The target is an ArnR1-like winged helix-turn-helix domain-containing protein.

Target sequence, possibly a single domain: MSRSNRGKYQSIEKILYLANQDKMLNVSVRESEGTDLNNRVNLLLDSNCLEFVKNNGEDKFYKTTKKGKVKLLKMQIKVRKEMGKPTDIHEFELEELLES

Starting antibody Fv: VH: EVQLLESGGGLVRPGGSLRLSCAASEFNFSEATMVWVRQAPGKGLEWVSAIRGSGGRTYYADSVKSRFTISRDNSKNTLYLQMNSLRAEDTAVYYCARLRFFNGILTHLWGRGTLVTVSS VL: QSVLTQPPSVSAAPGQKVAVSCSGSSSNFGKYSFSWYQQLPGTAPKLLIYDDDERASGIPDRFSGSKSGTSATLGITGLQTGDEADYYCGTVDFSTFRLVFGGGTRLTVL

A model of the two together, with the target as the first chain:
Amino acid sequence: MSRSNRGKYQSIEKILYLANQDKMLNVSVRESEGTDLNNRVNLLLDSNCLEFVKNNGEDKFYKTTKKGKVKLLKMQIKVRKEMGKPTDIHEFELEELLES
Amino acid sequence: EVQLLESGGGLVRPGGSLRLSCAASEFNFSEATMVWVRQAPGKGLEWVSAIRGSGGRTYYADSVKSRFTISRDNSKNTLYLQMNSLRAEDTAVYYCARLRFFNGILTHLWGRGTLVTVSS
Amino acid sequence: QSVLTQPPSVSAAPGQKVAVSCSGSSSNFGKYSFSWYQQLPGTAPKLLIYDDDERASGIPDRFSGSKSGTSATLGITGLQTGDEADYYCGTVDFSTFRLVFGGGTRLTVL
């Protein structure tokens, strides 16, 4: 039912965002090595911004670490400032994470 | 299932004290900013107090400052409100709520409330 | 933003459309993110709208939010008798960390 195909090429921000939801990021086990998605997931794993959680035979599941959450919020703040949208919520959440 | 459950309300005389509790389940309580909001009978919502997940910062409405103390025990996933020097105008249903802006999605989980009646 | 003003009541017939307003100070209104809450009789408040116009999970698209000038607006279409409730706007002033609610609007469906 749920497909792990979130698009073949996803940005770092979108990967961190999806992995930071309660449902986590799921990637099909049939995803070919060397895809842009697989390469970006591996980059984030290597930098400790993602962590592997489980494999249910169809999908691998990843969640965003604390370091990944900080990176995500900083990216969101930058984009929202460029769009002229409020950032106070994101700055509050960032301060909370850095104090914990 | 994510839930918040308040307890500790009741009838108390002016000048008395009560301690409210809010039990949290099924989320990372230690990272959450928690708030107390009250509603006097037939009236609107009034923010009372907030505490950050780190526990280092607390905030109070002017109407309760110095009389109420918000606290948390992250090992028990429990939020508290110590209410001293209670007045008739403190009579209200008290809600605990989670103020979470995680992922840019505002999630505002509310408890069912607990009634505090301050009367002679 | 220290005060949010809402009309005390609004009414409309089943199937109709209604708007609930929330007004504040002019110079800083656009800098705040506004939420809307529904409170059915005898129940706790429930989040309808956040970030001015985003629907909370499970909220039907007959509920909408917008913000313009010094006013935020909750729109409800296809009114049902079950929509009869009190509606509150709210925001957070993170500079002083204060949650601010409007006074509430009682919607009557008749």

All structures and binding effects described here were computed, and none was measured.

## Variant 1

L:Phe94 to Asp was paired with L:Phe97 to Gly (H: and L: mark the heavy and light chains, target residues are unprefixed, and each chain is numbered sequentially). Both CDR-L3 rings had rested on Phe92, and L:Phe94 also on Asp88 and Ile89. Predicted binding was much weaker than for the starting design, which remained the reference. No reliable pose emerged, probably because nonpolar contact was lost and a carboxylate was placed near Asp88.

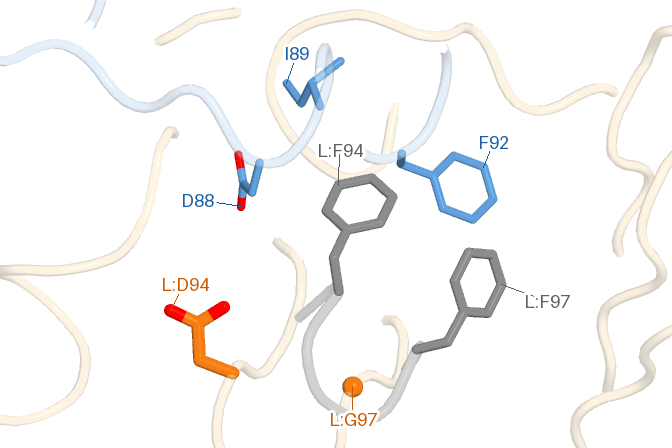
L:Phe94 to Asp and L:Phe97 to Gly, overlaid on the reference pose by Asp88, Ile89 and Phe92, with old side chains gray, new ones orange and target residues blue. Each close-up shows one of several predicted models, with close polar atoms joined by dashes; the text follows the consensus of the predictions, so the two can differ.

## Variant 2

H:Phe101 to Lys changed a CDR-H3 ring lying against Ile89 and Glu93, and L:Phe97 to Arg changed one against Phe92. The pair was predicted to impair binding, and the complex could not be modelled with confidence. Flexible cations may substitute poorly for rings on this helix, despite its acidic residues.

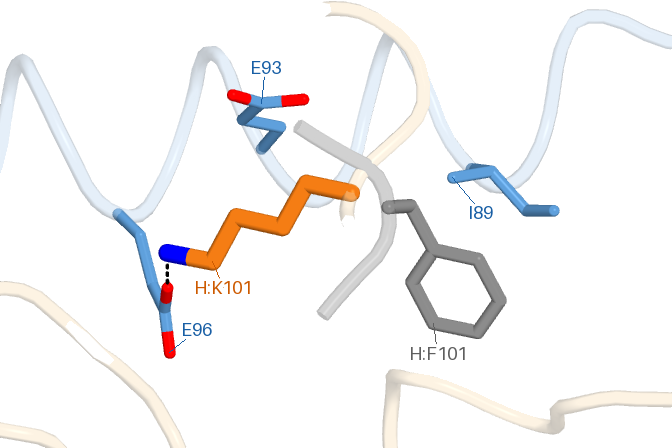
H:Phe101 to Lys, near Ile89, Glu93 and Glu96.

## Variant 3

The mutations were H:Arg52 to Tyr, H:Arg100 to Leu and L:Phe97 to Asp. H:Arg52, in CDR-H2, had formed salt bridges with Glu96 and Glu99 and shared Phe92 with L:Phe97, while H:Arg100 grazed Asp22. The calculation strongly disfavored the set and gave no dependable pose. Removing two cations and adding an anion probably suited this acidic surface badly.

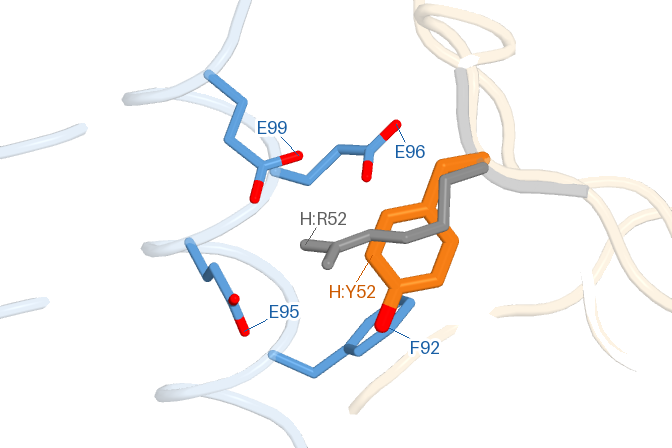
H:Arg52 to Tyr, overlaid on the reference pose by Phe92, Glu95, Glu96 and Glu99.

## Variant 4

H:Thr33 to Asn, H:Thr58 to Ile and L:Tyr32 to Arg altered CDR-H1, CDR-H2 and CDR-L1. Only H:Thr33 had reached the target, brushing Glu96. The combination was predicted to be beneficial and became the reference.

L:Arg32 lightly touched Pro86 and Asp88, while the other two made no lasting contact. In CDR-H3, H:Asn103 gained hydrogen bonds to the Tyr17 backbone and Gln76, and H:Gly104 to Glu93. A cation near Asp88 may have helped, but the local contacts did not explain these distant gains.

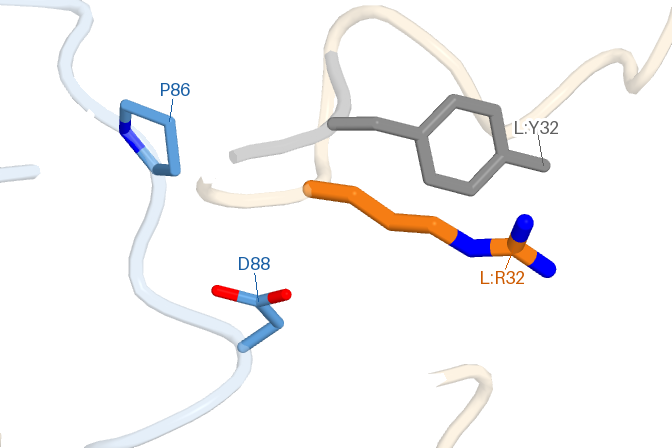
L:Tyr32 to Arg, beside Pro86 and Asp88.

## Variant 5

This variant combined H:Arg52 to Tyr, H:Leu106 to Trp and L:Ser33 to Asn. The arginine had paired with Glu96, the leucine and serine had contacted Ile89, and the serine had also hydrogen-bonded to Asp88. Binding was predicted to weaken sharply.

H:Tyr52 lay on Phe92, leaving Glu96 to H:Arg57, and H:Trp106 had no stable contact. L:Asn33 bonded to Arg80 instead of Asp88, and H:Asn103 lost its bonds to Tyr17 and Asn20. Extra bulk around Ile89 may have unsettled CDR-H3.

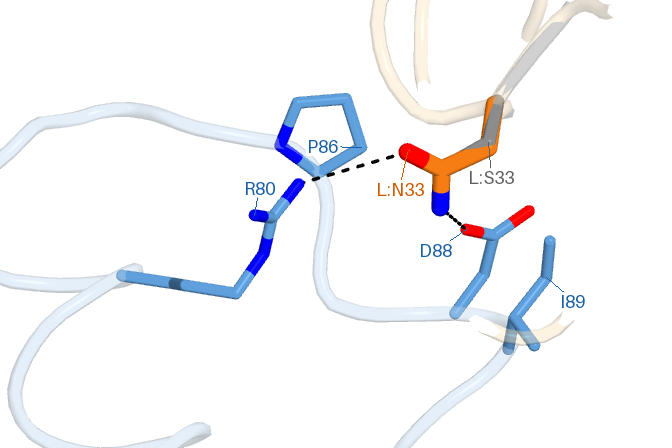
L:Ser33 to Asn, with Arg80, Pro86, Asp88 and Ile89.

## Variant 6

H:Arg52 to Gly and L:Ser33 to His changed partners of Glu96 and Asp88, respectively. They were predicted to be deleterious. The histidine still engaged Asp88 and Ile89 but lacked serine's backbone hydrogen bond, the glycine made no steady contact, and H:Asn103 lost bonds to Tyr17 and Gln76. The missing salt bridge was one plausible cause.

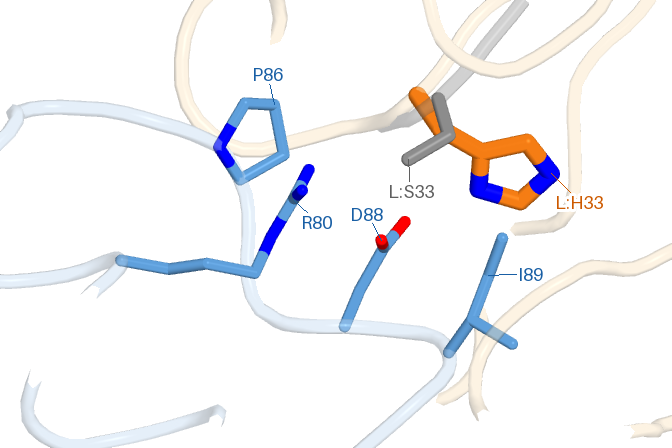
L:Ser33 to His, with Arg80, Pro86, Asp88 and Ile89.

## Variant 7

H:Arg52 to Ala came with H:Phe101 to Tyr and L:Phe94 to Gly. The arginine had paired with Glu96, and both rings had covered Ile89 and Phe92. Predicted binding was far weaker.

The pose moved, and CDR-H3 lost hydrogen bonds to Tyr17, Gln76 and Glu93. H:Tyr101 kept the old ring's contacts, so the two truncations, which removed a salt bridge and aromatic packing, seemed the likelier causes.

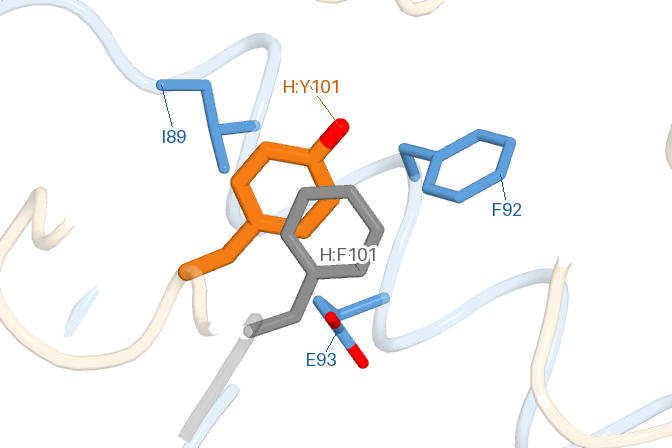
H:Phe101 to Tyr, against Ile89, Phe92 and Glu93.

## Variant 8

The light chain received L:Lys31 to Ile, L:Ser33 to Val and L:Phe94 to Trp. The lysine had skimmed Pro86 through Asp88, the serine had bonded to Asp88, and the ring had spanned Asp88, Ile89 and Phe92. These mutations were predicted to impair binding greatly.

L:Trp94 kept that packing and added a hydrogen bond to Asp88, but L:Val33 offered only packing, and CDR-H3 lost bonds to Tyr17 and Glu93. Nonpolar CDR-L1 residues probably suited Asp88 less well.

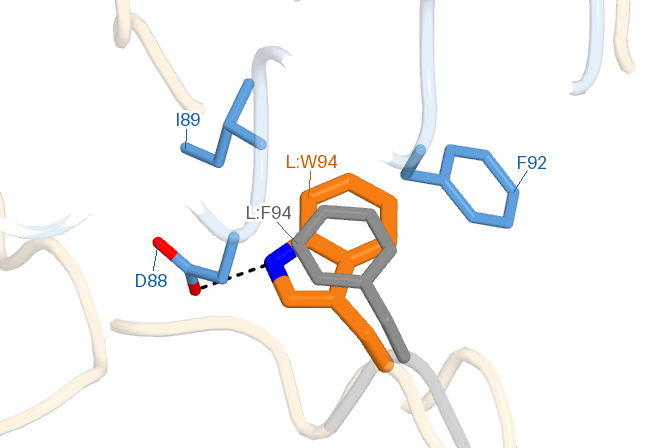
L:Phe94 to Trp, against Asp88, Ile89 and Phe92.

## Variant 9

H:Arg98 to Lys altered a salt-bridge partner of Asp22, while H:Leu106 to Tyr and L:Ser33 to Gly altered two neighbors of Ile89. The variant was heavily disfavored by the calculation. With no trustworthy pose, crowding by tyrosine and loss of the serine hydroxyl at Asp88 remained conjectures.

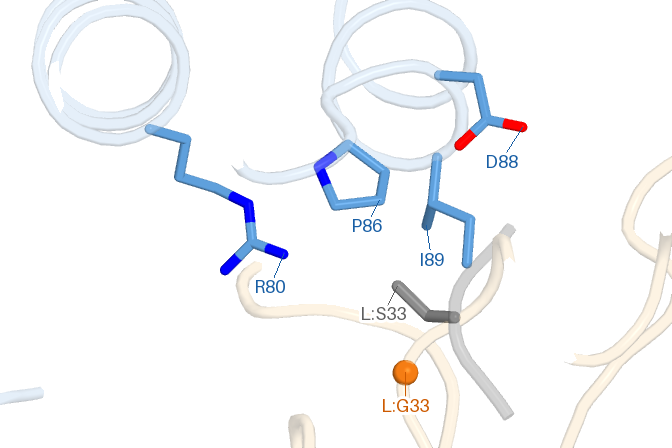
L:Ser33 to Gly, with Arg80, Pro86, Asp88 and Ile89.

## Variant 10

H:Arg100 to Ile and H:Phe102 to His both lay in CDR-H3, where the arginine had formed a salt bridge with Asp22 and the ring had leaned on Asn20 and Gln21. Predicted binding was much stronger, and this became the reference.

H:His102 stayed against Asn20 and hydrogen-bonded to its backbone, while H:Ile100 had no persistent contact. A polar ring plausibly suited this polar patch better, although neither mutation was tested alone.

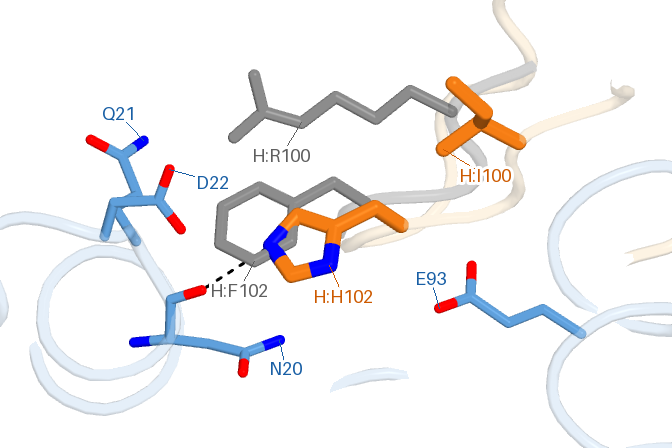
H:Phe102 to His and H:Arg100 to Ile, with Asn20, Gln21, Asp22 and Glu93.

## Variant 11

H:Ile105 to Thr, L:Arg32 to Lys and L:Val92 to Thr changed residues with only glancing contacts, the first to Tyr17, Ile89 and Glu93 and the others around Asp88. Together they were predicted to weaken binding.

H:Thr105 lost touch with the target, and neighboring backbone bonds to Gln76 and His90 disappeared. Both light-chain positions kept their faint contacts, hinting that the isoleucine helped support CDR-H3.

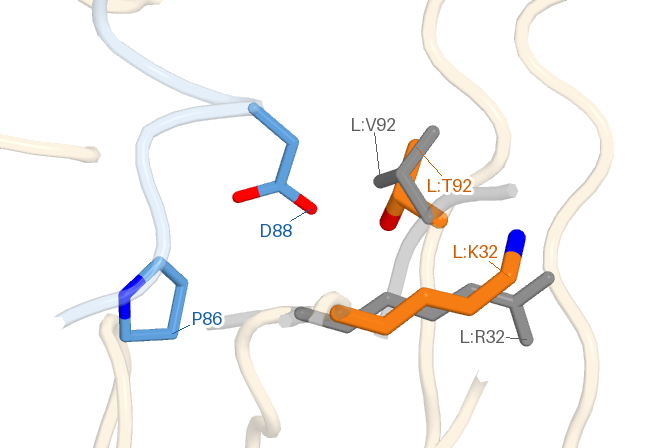
L:Arg32 to Lys and L:Val92 to Thr, near Pro86 and Asp88.

## Variant 12

H:Ile105 to Trp was joined by L:Lys31 to Asp and L:Ser33 to Lys. The first two positions had only grazed the target, whereas the serine had engaged Asp88 and Ile89. The set was predicted to be highly deleterious, and no pose was convincing. The larger side chains may not have fitted, and Asp88 may have repelled the new aspartate.

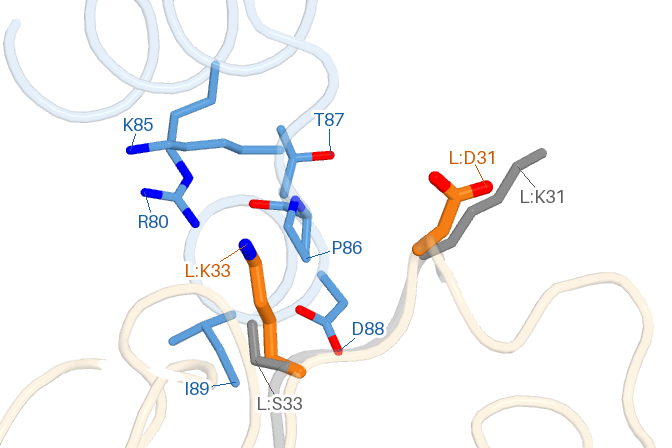
L:Lys31 to Asp and L:Ser33 to Lys, overlaid on the reference pose by Arg80 and Lys85 through Ile89.

## Variant 13

H:Gly55 to Asn in CDR-H2 and H:His108 to Val in CDR-H3 replaced residues with no regular target contact. They were predicted to improve binding and were carried into the reference.

H:Asn55 only brushed Glu99 and H:Val108 stayed clear, but H:Ser54 gained hydrogen bonds to Glu96 and Glu99. Replacing the flexible glycine may have positioned that serine, though the valine could also have contributed.

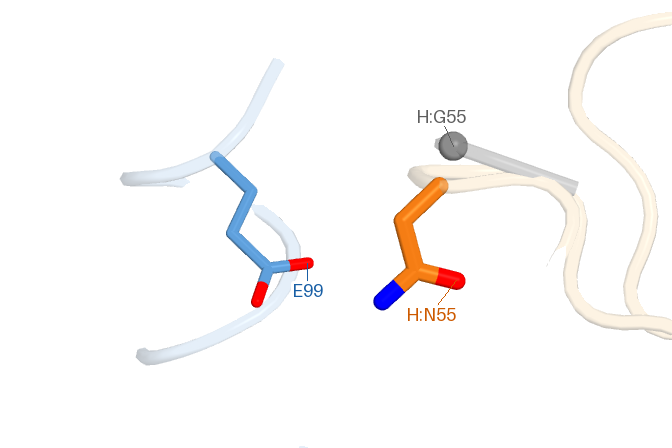
H:Gly55 to Asn, beside Glu99.

## Variant 14

H:Arg52 to Leu replaced the cation bridging Glu96 and Glu99, and H:Phe101 to Val replaced the ring across Ile89, Phe92 and Glu93. The calculation disfavored the pair.

Leucine retained only Phe92, and valine no longer reached Ile89. H:Arg57 picked up Glu99, but H:Ser54 lost it. Nonpolar character apparently could not stand in for charge and reach.

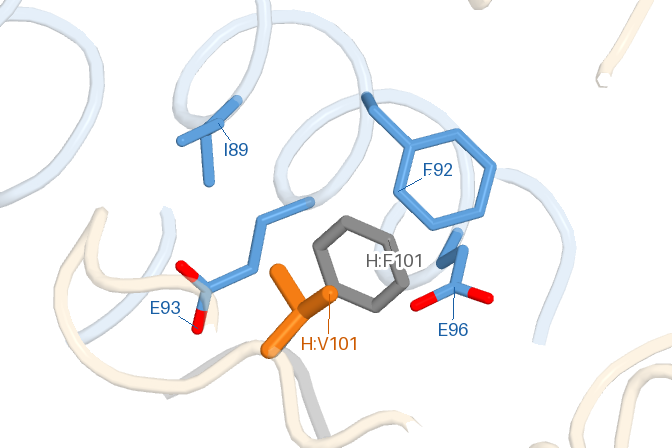
H:Phe101 to Val, with Ile89, Phe92, Glu93 and Glu96.

## Variant 15

H:Gly104 to Ser accompanied H:Ile105 to Phe. The glycine backbone had bonded to His90 and Glu93, while the isoleucine had skimmed Tyr17, Ile89 and Glu93. Predicted binding was far weaker.

H:Ser104 bonded to Gln76 and His90 but not Glu93, and H:Phe105 settled on Tyr17. Farther away, H:Arg52 lost Glu99. Added bulk in CDR-H3 may have changed how the other loops sat.

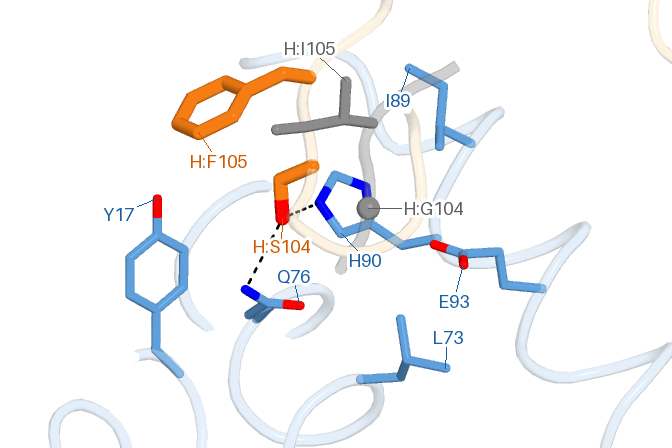
H:Gly104 to Ser and H:Ile105 to Phe, among Tyr17, Gln76, Ile89, His90 and Glu93.

## Variant 16

H:Asn33 to Gly, at a residue by then hydrogen-bonded to Glu96, was combined with H:Gly104 to Ser and H:Ile105 to Met near His90 and Glu93. The three were predicted to impair binding severely.

H:Ser104 bonded to both His90 and Glu93, but H:Gly33 lost Glu96, and H:Arg52 and H:Ser54 lost Glu99. As in variant 15, the cost may have come through distant contacts, with the share due to H:Ser104 unresolved.

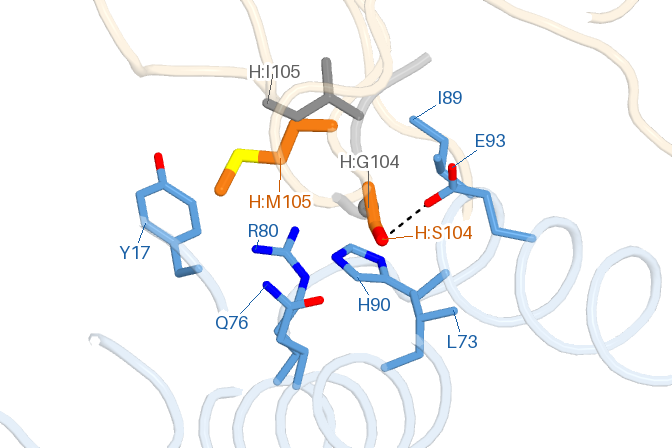
H:Gly104 to Ser and H:Ile105 to Met, among Tyr17, Gln76, Ile89, His90 and Glu93.

## Variant 17

H:His102 to Ile and H:Asn103 to Gly replaced side chains that had hydrogen-bonded to Asn20 and, for the asparagine, the Tyr17 backbone. The change was predicted to be deleterious.

H:Ile102 still touched Asn20 and H:Gly103 kept backbone bonds to Gln76 and Glu93, but the bonds to Tyr17 and Asn20 vanished, as did that from H:Gly104 to His90. This patch seemed to need polar partners.

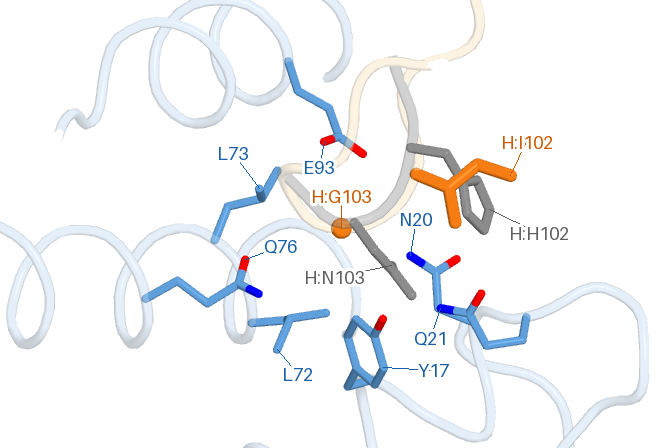
H:Asn103 to Gly and H:His102 to Ile, with Tyr17, Asn20, Gln76 and Glu93.

## Variant 18

H:Asn33 to Lys and H:Asn55 to Lys replaced a hydrogen-bond partner of Glu96 and a loose neighbor of Glu99. The pair was predicted to be about neutral, and the reference was kept.

H:Lys33 formed a salt bridge with Glu96, and H:Lys55 bonded to the Glu99 backbone. However, H:Ser54 lost Glu96 and H:Arg52 traded Glu99 for Glu95, so the lysines probably just redistributed contacts.

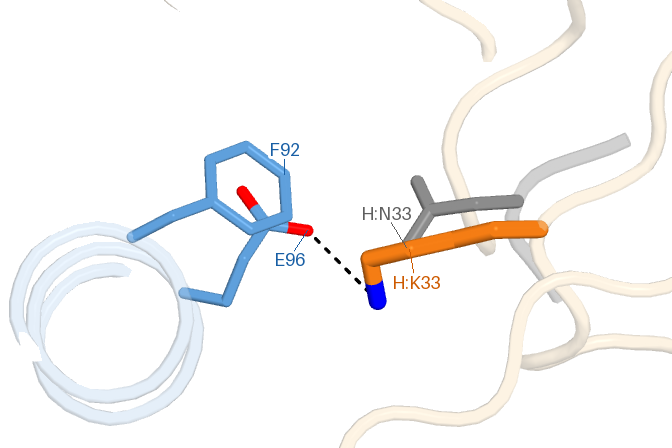
H:Asn33 to Lys, against Phe92 and Glu96.

## The final design and what the target favored

The best design was variant 13, with predicted binding far stronger than at the start and a confidently modelled interface. It carried H:Thr33 to Asn, H:Gly55 to Asn, H:Thr58 to Ile, H:Arg100 to Ile, H:Phe102 to His, H:His108 to Val and L:Tyr32 to Arg.

Final sequence: VH: EVQLLESGGGLVRPGGSLRLSCAASEFNFSEANMVWVRQAPGKGLEWVSAIRGSNGRIYYADSVKSRFTISRDNSKNTLYLQMNSLRAEDTAVYYCARLIFHNGILTVLWGRGTLVTVSS VL: QSVLTQPPSVSAAPGQKVAVSCSGSSSNFGKRSFSWYQQLPGTAPKLLIYDDDERASGIPDRFSGSKSGTSATLGITGLQTGDEADYYCGTVDFSTFRLVFGGGTRLTVL

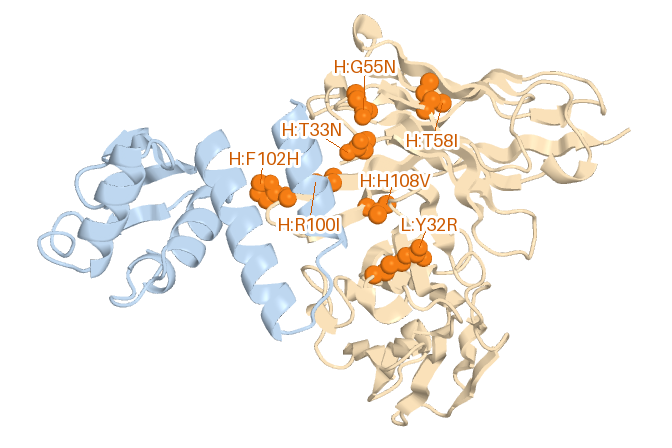
The final complex, with the target pale blue, the binder pale orange and side chains that differ from the start as orange spheres.

The predictions favored a nonpolar cover over Ile89 and Phe92, supplied by H:Phe101, H:Leu106, L:Phe94 and L:Phe97, with polar partners around it. Cationic H:Arg52 and the hydrogen-bond donors H:Asn33 and H:Ser54 served the Glu96 and Glu99 patch, small L:Ser33 met Asp88, and L:Asp51 paired with Arg80. In CDR-H3, the calculation preferred polar H:His102 and H:Asn103 toward Tyr17 and Asn20, followed by H:Gly104 against His90 and Glu93, then H:Ile105.

Disfavored variants included those that charged or shrank the central rings, replaced H:Arg52, L:Ser33 or H:Ile105, or enlarged H:Gly104 or H:Leu106, although these mutations always came in combinations. Extra lysines near the glutamates brought no net benefit. The predicted gains came from changes around the rim that left the aromatic core intact and were accompanied by new hydrogen bonds.